# Editing a minibinder against a bacterial deaminase-reductase domain

The starting design was a 73-residue minibinder that lay with its second helix across helices and loops of its target, a bacterial bifunctional deaminase-reductase C-terminal domain-containing protein. Every structure and every verdict on binding here came from computation rather than measurement.

Target sequence: MSKEAKMKVVLYMAMTANGYIAKEDGETPWSDAAWNNYYSIAKGFRAMILGRRTYEIMRKIDEFDKIGNPFTVVVSYENKKKEKNFNFVKSPKEAIALLKKKGFEKVLLGGGGSVNSSFIKDNLIDEIYIDIEPLIFGKGIKLFADGNFDRKLKLIGVKKTGNLVQAHYEVKR

Starting design: GKTPAEIIKEMFKKGVPGRLRYYMVKLFKLLEKAENLDEKRFRELAEEFEKAKEAGDEKGMVRAIDKMIKLLQ

Modelled complex:
């Protein structure tokens, strides 16, 4: 009946209090609480979308094993042959189309900043989980790379674990 | 014998706190640039790390990693 209608795209990122998801060199000095939250959330998803740089790091360090080896779509301009559980597409819309065709009802968008911006710019993010670390970086990689978009959010929930604050938002259409 | 890359993967496979994840990324970056690596010493340091991990000694784990970073530089 309405089976093609909805797949929920959920963004998860950890960031500094001032909105950086990594240092310029890619370092993510997050607490165990933030890493535990990430792994717990990611295990609840059977499908994942990543940018190329994030994918390459996760492959190099075998991080996919820690999140249950989800069906993974990588947004990248390079043409690569399909590998077990890894599929390469050139756009957020192609990622959504592939995942809907496969029958997934939700997918985790795992960053980084450029792919996050590509999705929010096309209004393709439904929910956001942000773990806010008690850190400030003077420079680094932003949660969303600069772009021409404005979105309103609805607060769904807030959770405190020690000095870590997790905010859960719905993205308003 | 395992290659240095395989040793690093083994070190971080289980029982390592998430906050040490950055060290794994750093070790791989340095390994790509390493010249004339003393593989025997690298294996000894990996064993030092594993002993610390089995003992739950996080400071010992970091000390072993710092030595490995210095060896790769």
């Amino acid at each position: 009946m309405s089976k093609e209608a909805k797949m929920k795209v959920v963004l998860y990122m950890a960031m500094t209090a001032n909105g950086y998801i990594a240092k310029e060199d890619g370092e993510t000095p997050w607490s165990d609480a933030a890493w535990n939250n990430y792994y717990s959330i990611a295990k609840g998803f059977r499908a994942m979308i990543l940018g190329r740089r994030t994918y390459e790091i996760m492959r190099k360090i075998d991080e996919f094993d820690k999140i249950g080896n989800p069906f993974t779509v990588v947004v990248s301009y390079e043409n690569k042959k399909k590998e077990k559980n890894f599929n390469f597409v050139k756009s957020p819309k192609e990622a959504i189309a592939l995942l809907k065709k496969k029958g997934f009802e939700k997918v985790l968008l795992g960053g980084g900043g450029s792919v996050n911006s590509s999705f929010i710019k096309d209004n393709l993010i439904d929910e956001i989980y942000i773990d806010i670390e008690p850190l400030i970086f003077g420079k680094g990689i932003k949660l969303f790379a600069d772009g021409n978009f404005d979105r309103k959010l609805k607060l769904i929930g807030v959770k405190k674990t020690g000095n870590l604050v997790q905010a859960h938002y719905e993205v308003k259409r | 014998g395992k290659t240095p890359a395989e040793i690093i993967k083994e070190m971080f496979k289980k029982g390592v706190p998430g906050r040490l994840r950055y060290y794994m990324v750093k070790l791989f970056k340095l390994l790509e640039k390493a010249e004339n690596l003393d593989e025997k010493r690298f294996r000894e340091l990996a064993e030092e790390f594993e002993k610390a991990k089995e003992a739950g000694d996080e400071k010992g784990m970091v000390r072993a990693i710092d030595k490995m970073i210095k060896l790769l530089q």

Early in that helix, the binder's Gly18 and Arg19 met target Asp32, while its Arg21 reached target Trp35, Ile61 and Glu63. Farther along, the binder's Met24, Val25 and Phe28 gathered around target Ile61, and its Glu32 paired with target Lys60. Lys9, on the binder's first helix, added a salt bridge to target Asp62. Each mutant was made from, and compared with, the best design so far, called the incumbent.

## G18W/F28H

The binder's Gly18 hydrogen-bonded through its backbone to target Asp32 and Trp35, and its Phe28 rested against target Lys60 and Ile61. The prediction was that, if G18W/F28H were made, the binder would bind far worse. The mutant could not be placed reliably. Tryptophan may have crowded the site, or histidine may have been too polar, but the effects were not separated.

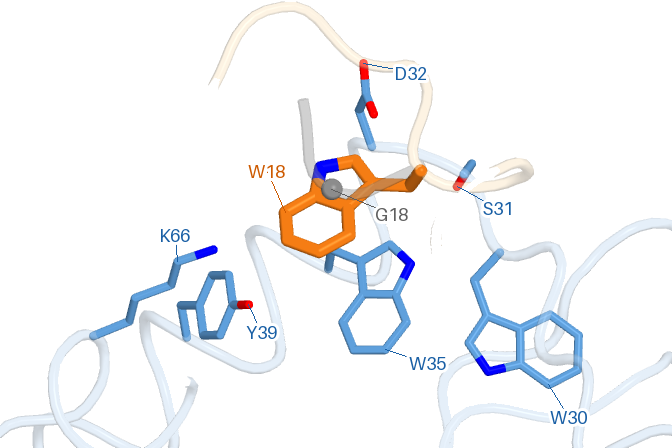
G18W near target Asp32 and Trp35, with the old side chain in gray, the new one in orange and target residues in blue. Only one of the repeated predictions is pictured each time, with dashes for its possible hydrogen bonds; the text goes by what most predictions agree on, which may be fewer bonds.

## R19K

The binder's Arg19 held target Asp32 by a salt bridge and a backbone hydrogen bond. In our computational screen, R19K was predicted to leave binding about unchanged, and the incumbent stayed. Lys19 instead bonded backbone to backbone with target Trp30, and the binder's Arg21 lost some contacts. The salt bridge to Asp32 therefore seemed dispensable.

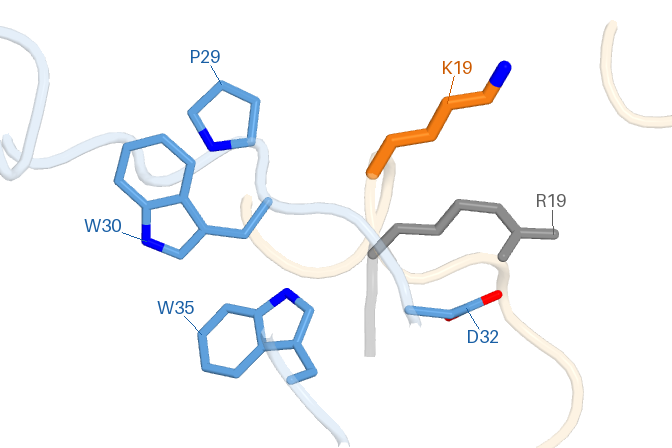
R19K beside target Trp30 and Asp32.

## R21H

This edit replaced the binder arginine that hydrogen-bonded to target Thr28, lay against Trp35 and Ile61, and formed a salt bridge with Glu63. As a result of R21H, predicted affinity fell sharply, and no dependable binding arrangement emerged. Histidine, shorter and mostly uncharged, probably could not both span the nonpolar surface and pair with the acid.

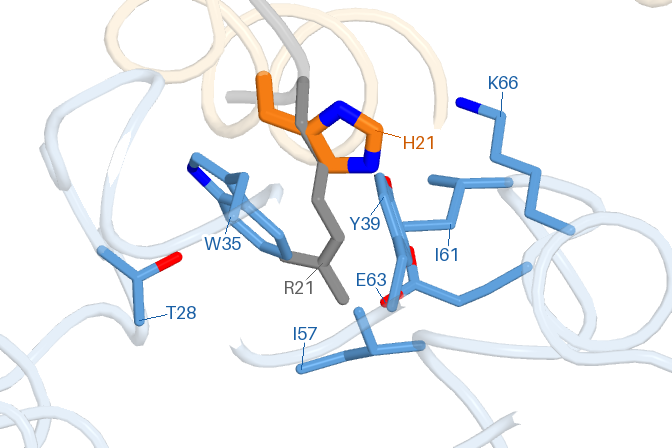
R21H among target Thr28, Trp35, Ile61 and Glu63.

## G18P/R19K

Both binder residues engaged target Asp32, and Gly18 also bonded to target Trp35. With G18P/R19K made, the binder was expected to bind far better, and this mutant became the incumbent.

Pro18 nestled against target Asp32 and Trp35. Lys19 touched target Ser31 and kept the backbone bond to Asp32, and the binder's Lys26 gained a salt bridge to target Glu27. Since R19K alone had changed little, proline was the likelier cause. Its ring offers a compact nonpolar surface and can steady the first turn of a helix.

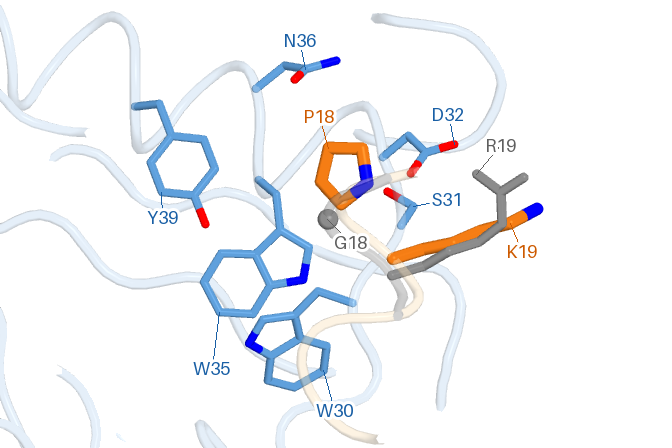
G18P/R19K beside target Ser31, Asp32 and Trp35.

## R21P/E32P

The binder's Arg21 and Glu32 formed salt bridges with target Glu63 and Lys60, respectively. In the screen, R21P/E32P was predicted to weaken binding greatly, and the mutant's position was left uncertain. Both charges were gone, and proline, lacking an amide hydrogen, tends to break a helix beyond its first turn. Either effect could have been responsible.

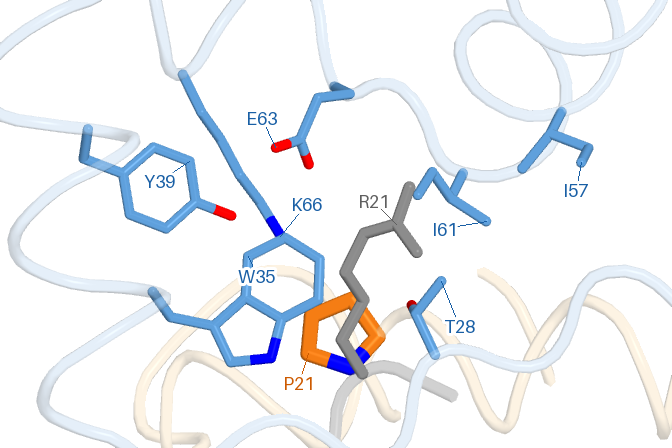
R21P near target Trp35, Ile61 and Glu63.

## F28Q/K29T

The binder's Phe28 leaned on target Lys60 and Ile61, while its Lys29 bonded to the backbone of target Asp25 and sat near the similarly charged Arg53. As a result of F28Q/K29T, computed affinity dropped steeply, with no trustworthy complex to inspect. Glutamine may have given up useful nonpolar contact, and threonine, branched next to the backbone, may have unsettled the helix.

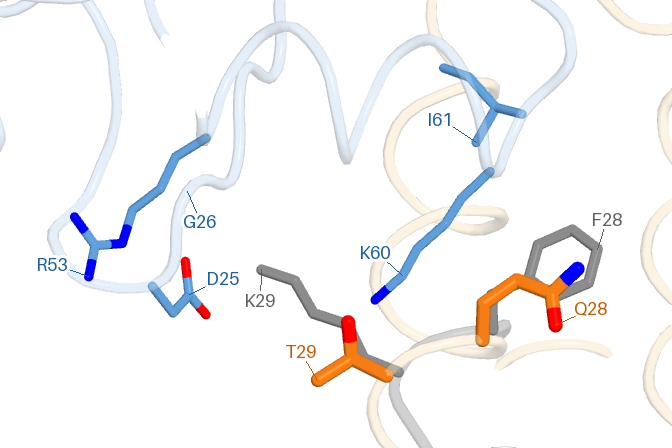
F28Q/K29T near target Asp25, Arg53, Lys60 and Ile61.

## K19Y/Y22L

The binder's Lys19 touched target Ser31 and Asp32, and its Tyr22 lay against target Glu27 and Pro29. If K19Y/Y22L were made, the calculation indicated, the binder would bind far worse. No convincing placement was found, so contacts could not explain the loss. Possibly the new side chains were too hydrophobic for this largely polar stretch.

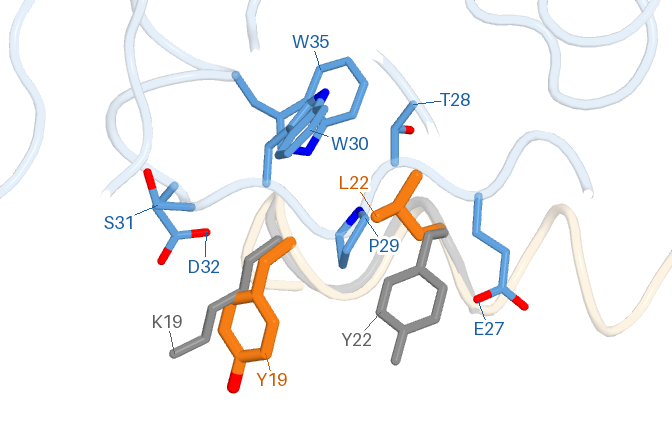
K19Y/Y22L laid onto the earlier design's pose, near target Glu27, Pro29, Ser31 and Asp32.

## Y22N

Here the binder's Tyr22, still against target Glu27 and Pro29, was changed alone. Our screen predicted that Y22N would strengthen binding, and the edit was carried forward.

Asn22 hydrogen-bonded to target Glu27 and the backbone of Thr28, although the binder's Lys26 lost its salt bridge. A short amide can both donate and accept hydrogen bonds, which probably suited this loop better than an aromatic ring did.

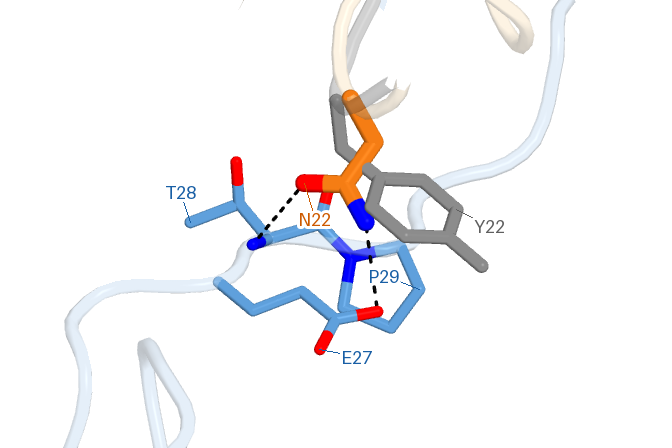
Y22N beside target Glu27, Thr28 and Pro29.

## K9N/K19H

The binder's Lys9 paired with target Asp62, and its Lys19 met target Ser31 and Asp32. As a result of K9N/K19H, modelled affinity decreased. Asn9 only grazed target Lys60, Ile61 and Asp62, whereas His19 kept the old contacts and added a hydrogen bond to Asp32. The lost salt bridge was a plausible cause, though neither edit was tried alone.

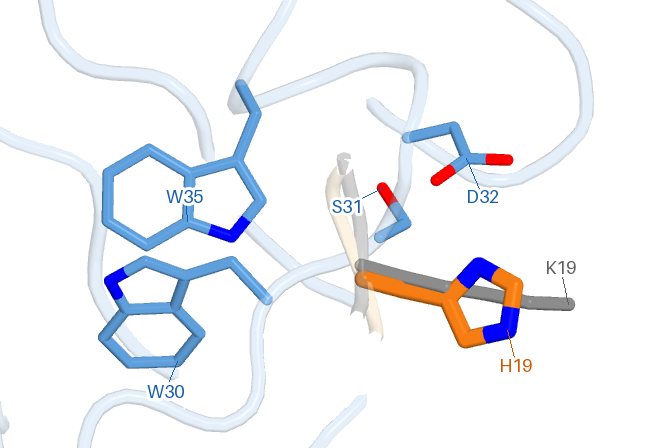
K19H beside target Ser31 and Asp32.

## E32W

The binder's Glu32 formed a salt bridge with target Lys60. With E32W made, the binder was predicted to bind far worse. The tryptophan found no lasting contact with the target, so a charge pair had been surrendered with nothing in return. That pair probably helped secure this end of the helix.

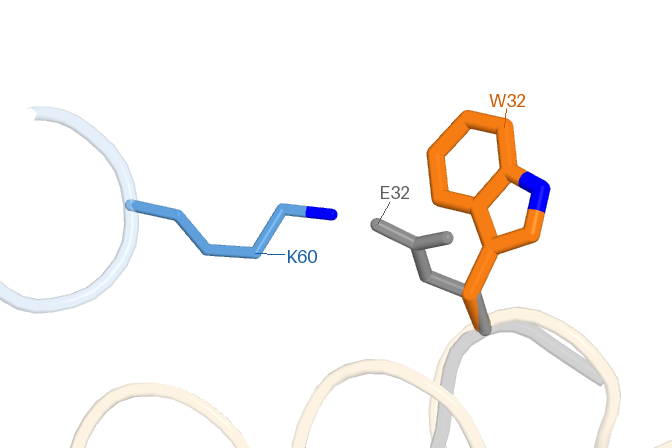
E32W near target Lys60.

## P18G/A34N

The binder's Pro18 sat against target Asp32 and Trp35, while its Ala34, in a loop, had no consistent target contact. In the screen, P18G/A34N was predicted to weaken binding severely. Gly18 recovered its original backbone bonds, and Asn34 remained unengaged. The loss agreed with the earlier case for proline, although an effect of Asn34 on the binder's fold could not be excluded.

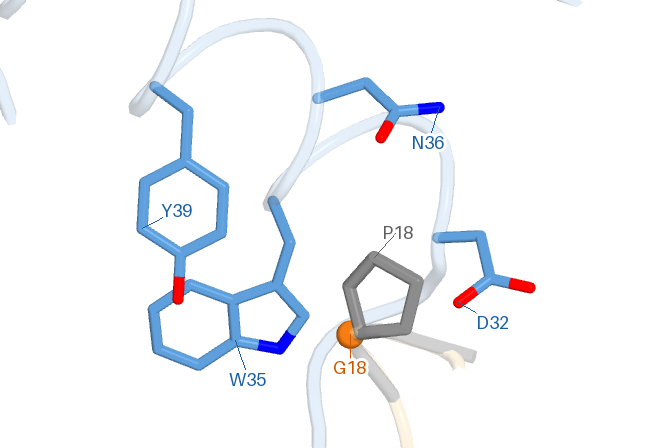
P18G beside target Asp32 and Trp35.

## N22I/V25K

The binder's Asn22 bonded to target Glu27 and Thr28, and its Val25 fitted against target Ile57 and Ile61. Following N22I/V25K, predicted affinity fell greatly, and the mutant had no well-defined placement. Isoleucine's side chain cannot form hydrogen bonds, and lysine would bring a charge to a hydrophobic patch. Either might have been enough.

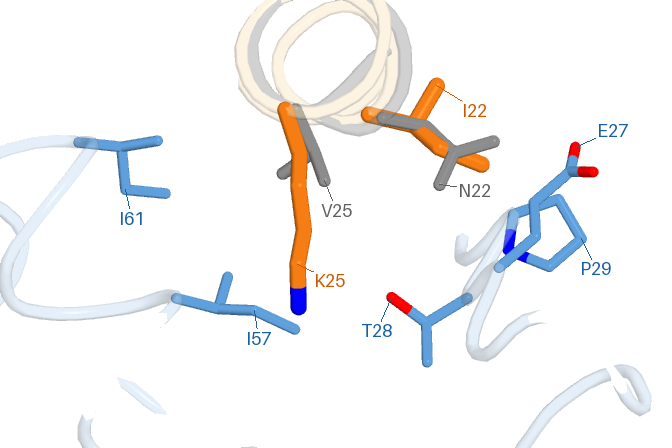
N22I/V25K laid onto the earlier design's pose, near target Glu27, Thr28, Ile57 and Ile61.

## F12E/V25I

The binder's Phe12 only brushed target Lys66, whereas its Val25 lay against target Ile57 and Ile61. If F12E/V25I were made, the binder was expected to bind far worse. The complex was too uncertain to show why. Glutamate may have disturbed the binder's own packing, or isoleucine may have overfilled the space that held valine.

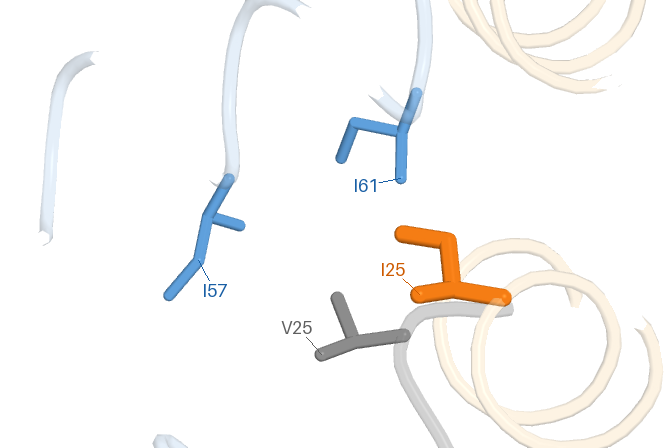
V25I laid onto the earlier design's pose, beside target Ile57 and Ile61.

## F28M/K29E

The binder's Phe28 contacted target Lys60 and Ile61, and its Lys29 bonded to the backbone of target Asp25. In our computational screen, F28M/K29E was predicted to strengthen binding, and this mutant became the incumbent.

Met28 kept contact with target Lys60, and Glu29 formed a salt bridge with target Arg53. Offering that arginine an opposite charge was a plausible source of the gain. The flexible, still nonpolar methionine may also have helped, and no mutant separated the two.

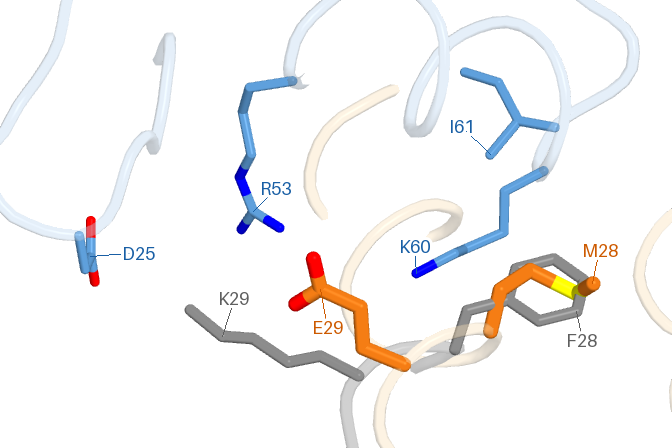
F28M/K29E near target Asp25, Arg53, Lys60 and Ile61.

## R21E

The binder's Arg21 still lay across target Trp35 and Ile61 and paired with Glu63. As a result of R21E, computed affinity decreased sharply, and no reliable complex was obtained. The reversal would have set an acid against target Glu63, probably turning attraction into repulsion. Like R21H, it suggested a need for a long, positive side chain.

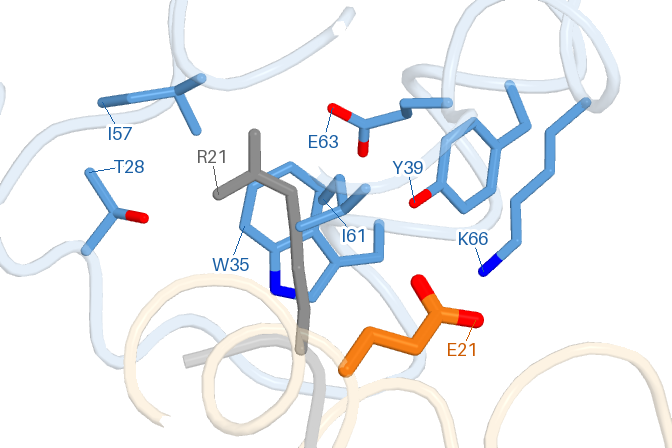
R21E laid onto the earlier design's pose, among target Trp35, Ile61 and Glu63.

## F12V/E29D

The binder's Phe12 had only glancing contact with target Lys66, and its Glu29 paired with target Arg53. With F12V/E29D made, the binder was predicted to bind far worse.

The interface rearranged. Asp29 paired with target Lys60 instead, Val12 met target Ile61 and Asp62, and the binder's Val16 reached target Ile61 and Lys66. The binder's Pro18 traded target Asp32 for Tyr39, and its Lys9 lost target Asp62. Either smaller side chain might have prompted the shift, and the new contacts apparently did not repay the losses.

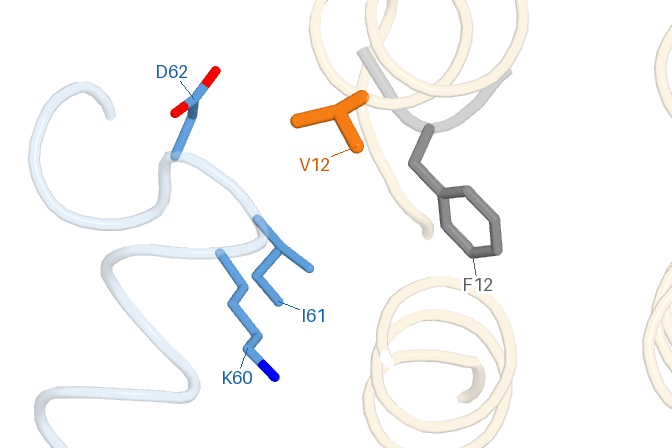
F12V with the old binder laid onto the new pose, near target Lys60, Ile61 and Asp62.

## P18R/E29Y

The binder's Pro18 rested on target Asp32 and Trp35, and its Glu29 held target Arg53. The screen predicted that P18R/E29Y would weaken binding greatly, and it settled on no clear arrangement. Arginine may have been too bulky at position 18, as tryptophan may have been earlier, and tyrosine lacked the charge for a salt bridge.

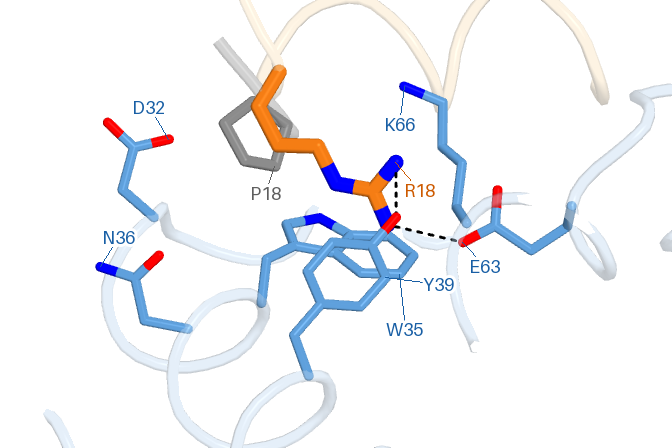
P18R near target Asp32, Trp35 and Tyr39.

## K19R/N22D

The binder's Lys19 touched target Ser31 and Asp32. Its Asn22 now lay against target Glu27 and bonded to both the side chain and backbone of Thr28. After K19R/N22D, predicted affinity roughly held, and the incumbent was retained.

Arg19 restored the salt bridge to target Asp32, while Asp22 kept the bonds to target Thr28 but brought a negative charge near Glu27. The effects may have cancelled, or both may have been small.

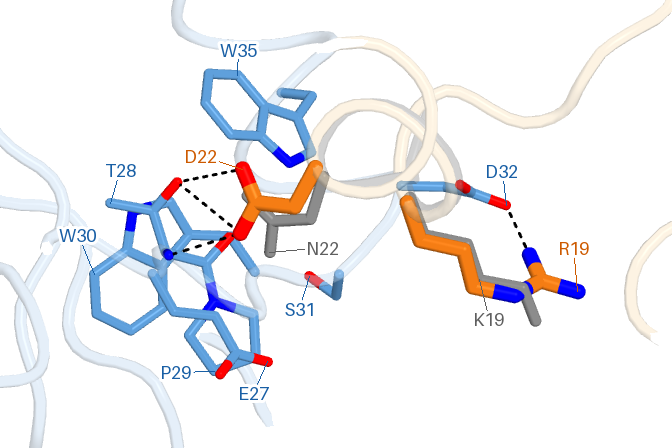
K19R/N22D near target Glu27, Thr28 and Asp32.

## The resulting design and what the target wants

The best design carried G18P/R19K/Y22N/F28M/K29E. It was predicted to bind far better than the start, and its interface was modelled with confidence.

Final design: GKTPAEIIKEMFKKGVPPKLRNYMVKLMELLEKAENLDEKRFRELAEEFEKAKEAGDEKGMVRAIDKMIKLLQ

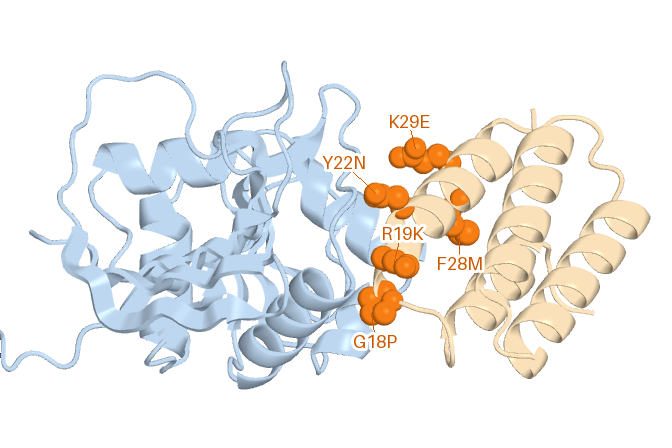
The whole final complex, with the target in pale blue, the binder in pale orange and side chains that differ from the start as orange spheres.

The predictions favored a binder helix with nonpolar side chains at the center of its contact face and complementary charges around them. The binder's Met24 and Val25 covered target Ile61, with Val25 also reaching Ile57, and its Met28 lay against target Lys60. Single edits gave the firmest support for binder Arg21 opposite target Glu63, binder Glu32 opposite target Lys60, and a small hydrogen-bonding residue at binder position 22 beside target Thr28. Paired edits pointed, less directly, to binder Pro18 against target Trp35, binder Glu29 opposite target Arg53, and binder Lys9 opposite target Asp62. Binder position 19 accepted either lysine or arginine.

The predictions disfavored giving up the positive charge at binder position 21 or the negative charge at 32. They also went against mutants with bulky residues at 18, prolines later in the helix, branched hydrophobic residues at 22, larger residues at 25, polar residues at 28 or replacements for Phe12. Each of those changes came with a second edit, however, so its own share of the predicted loss remained uncertain.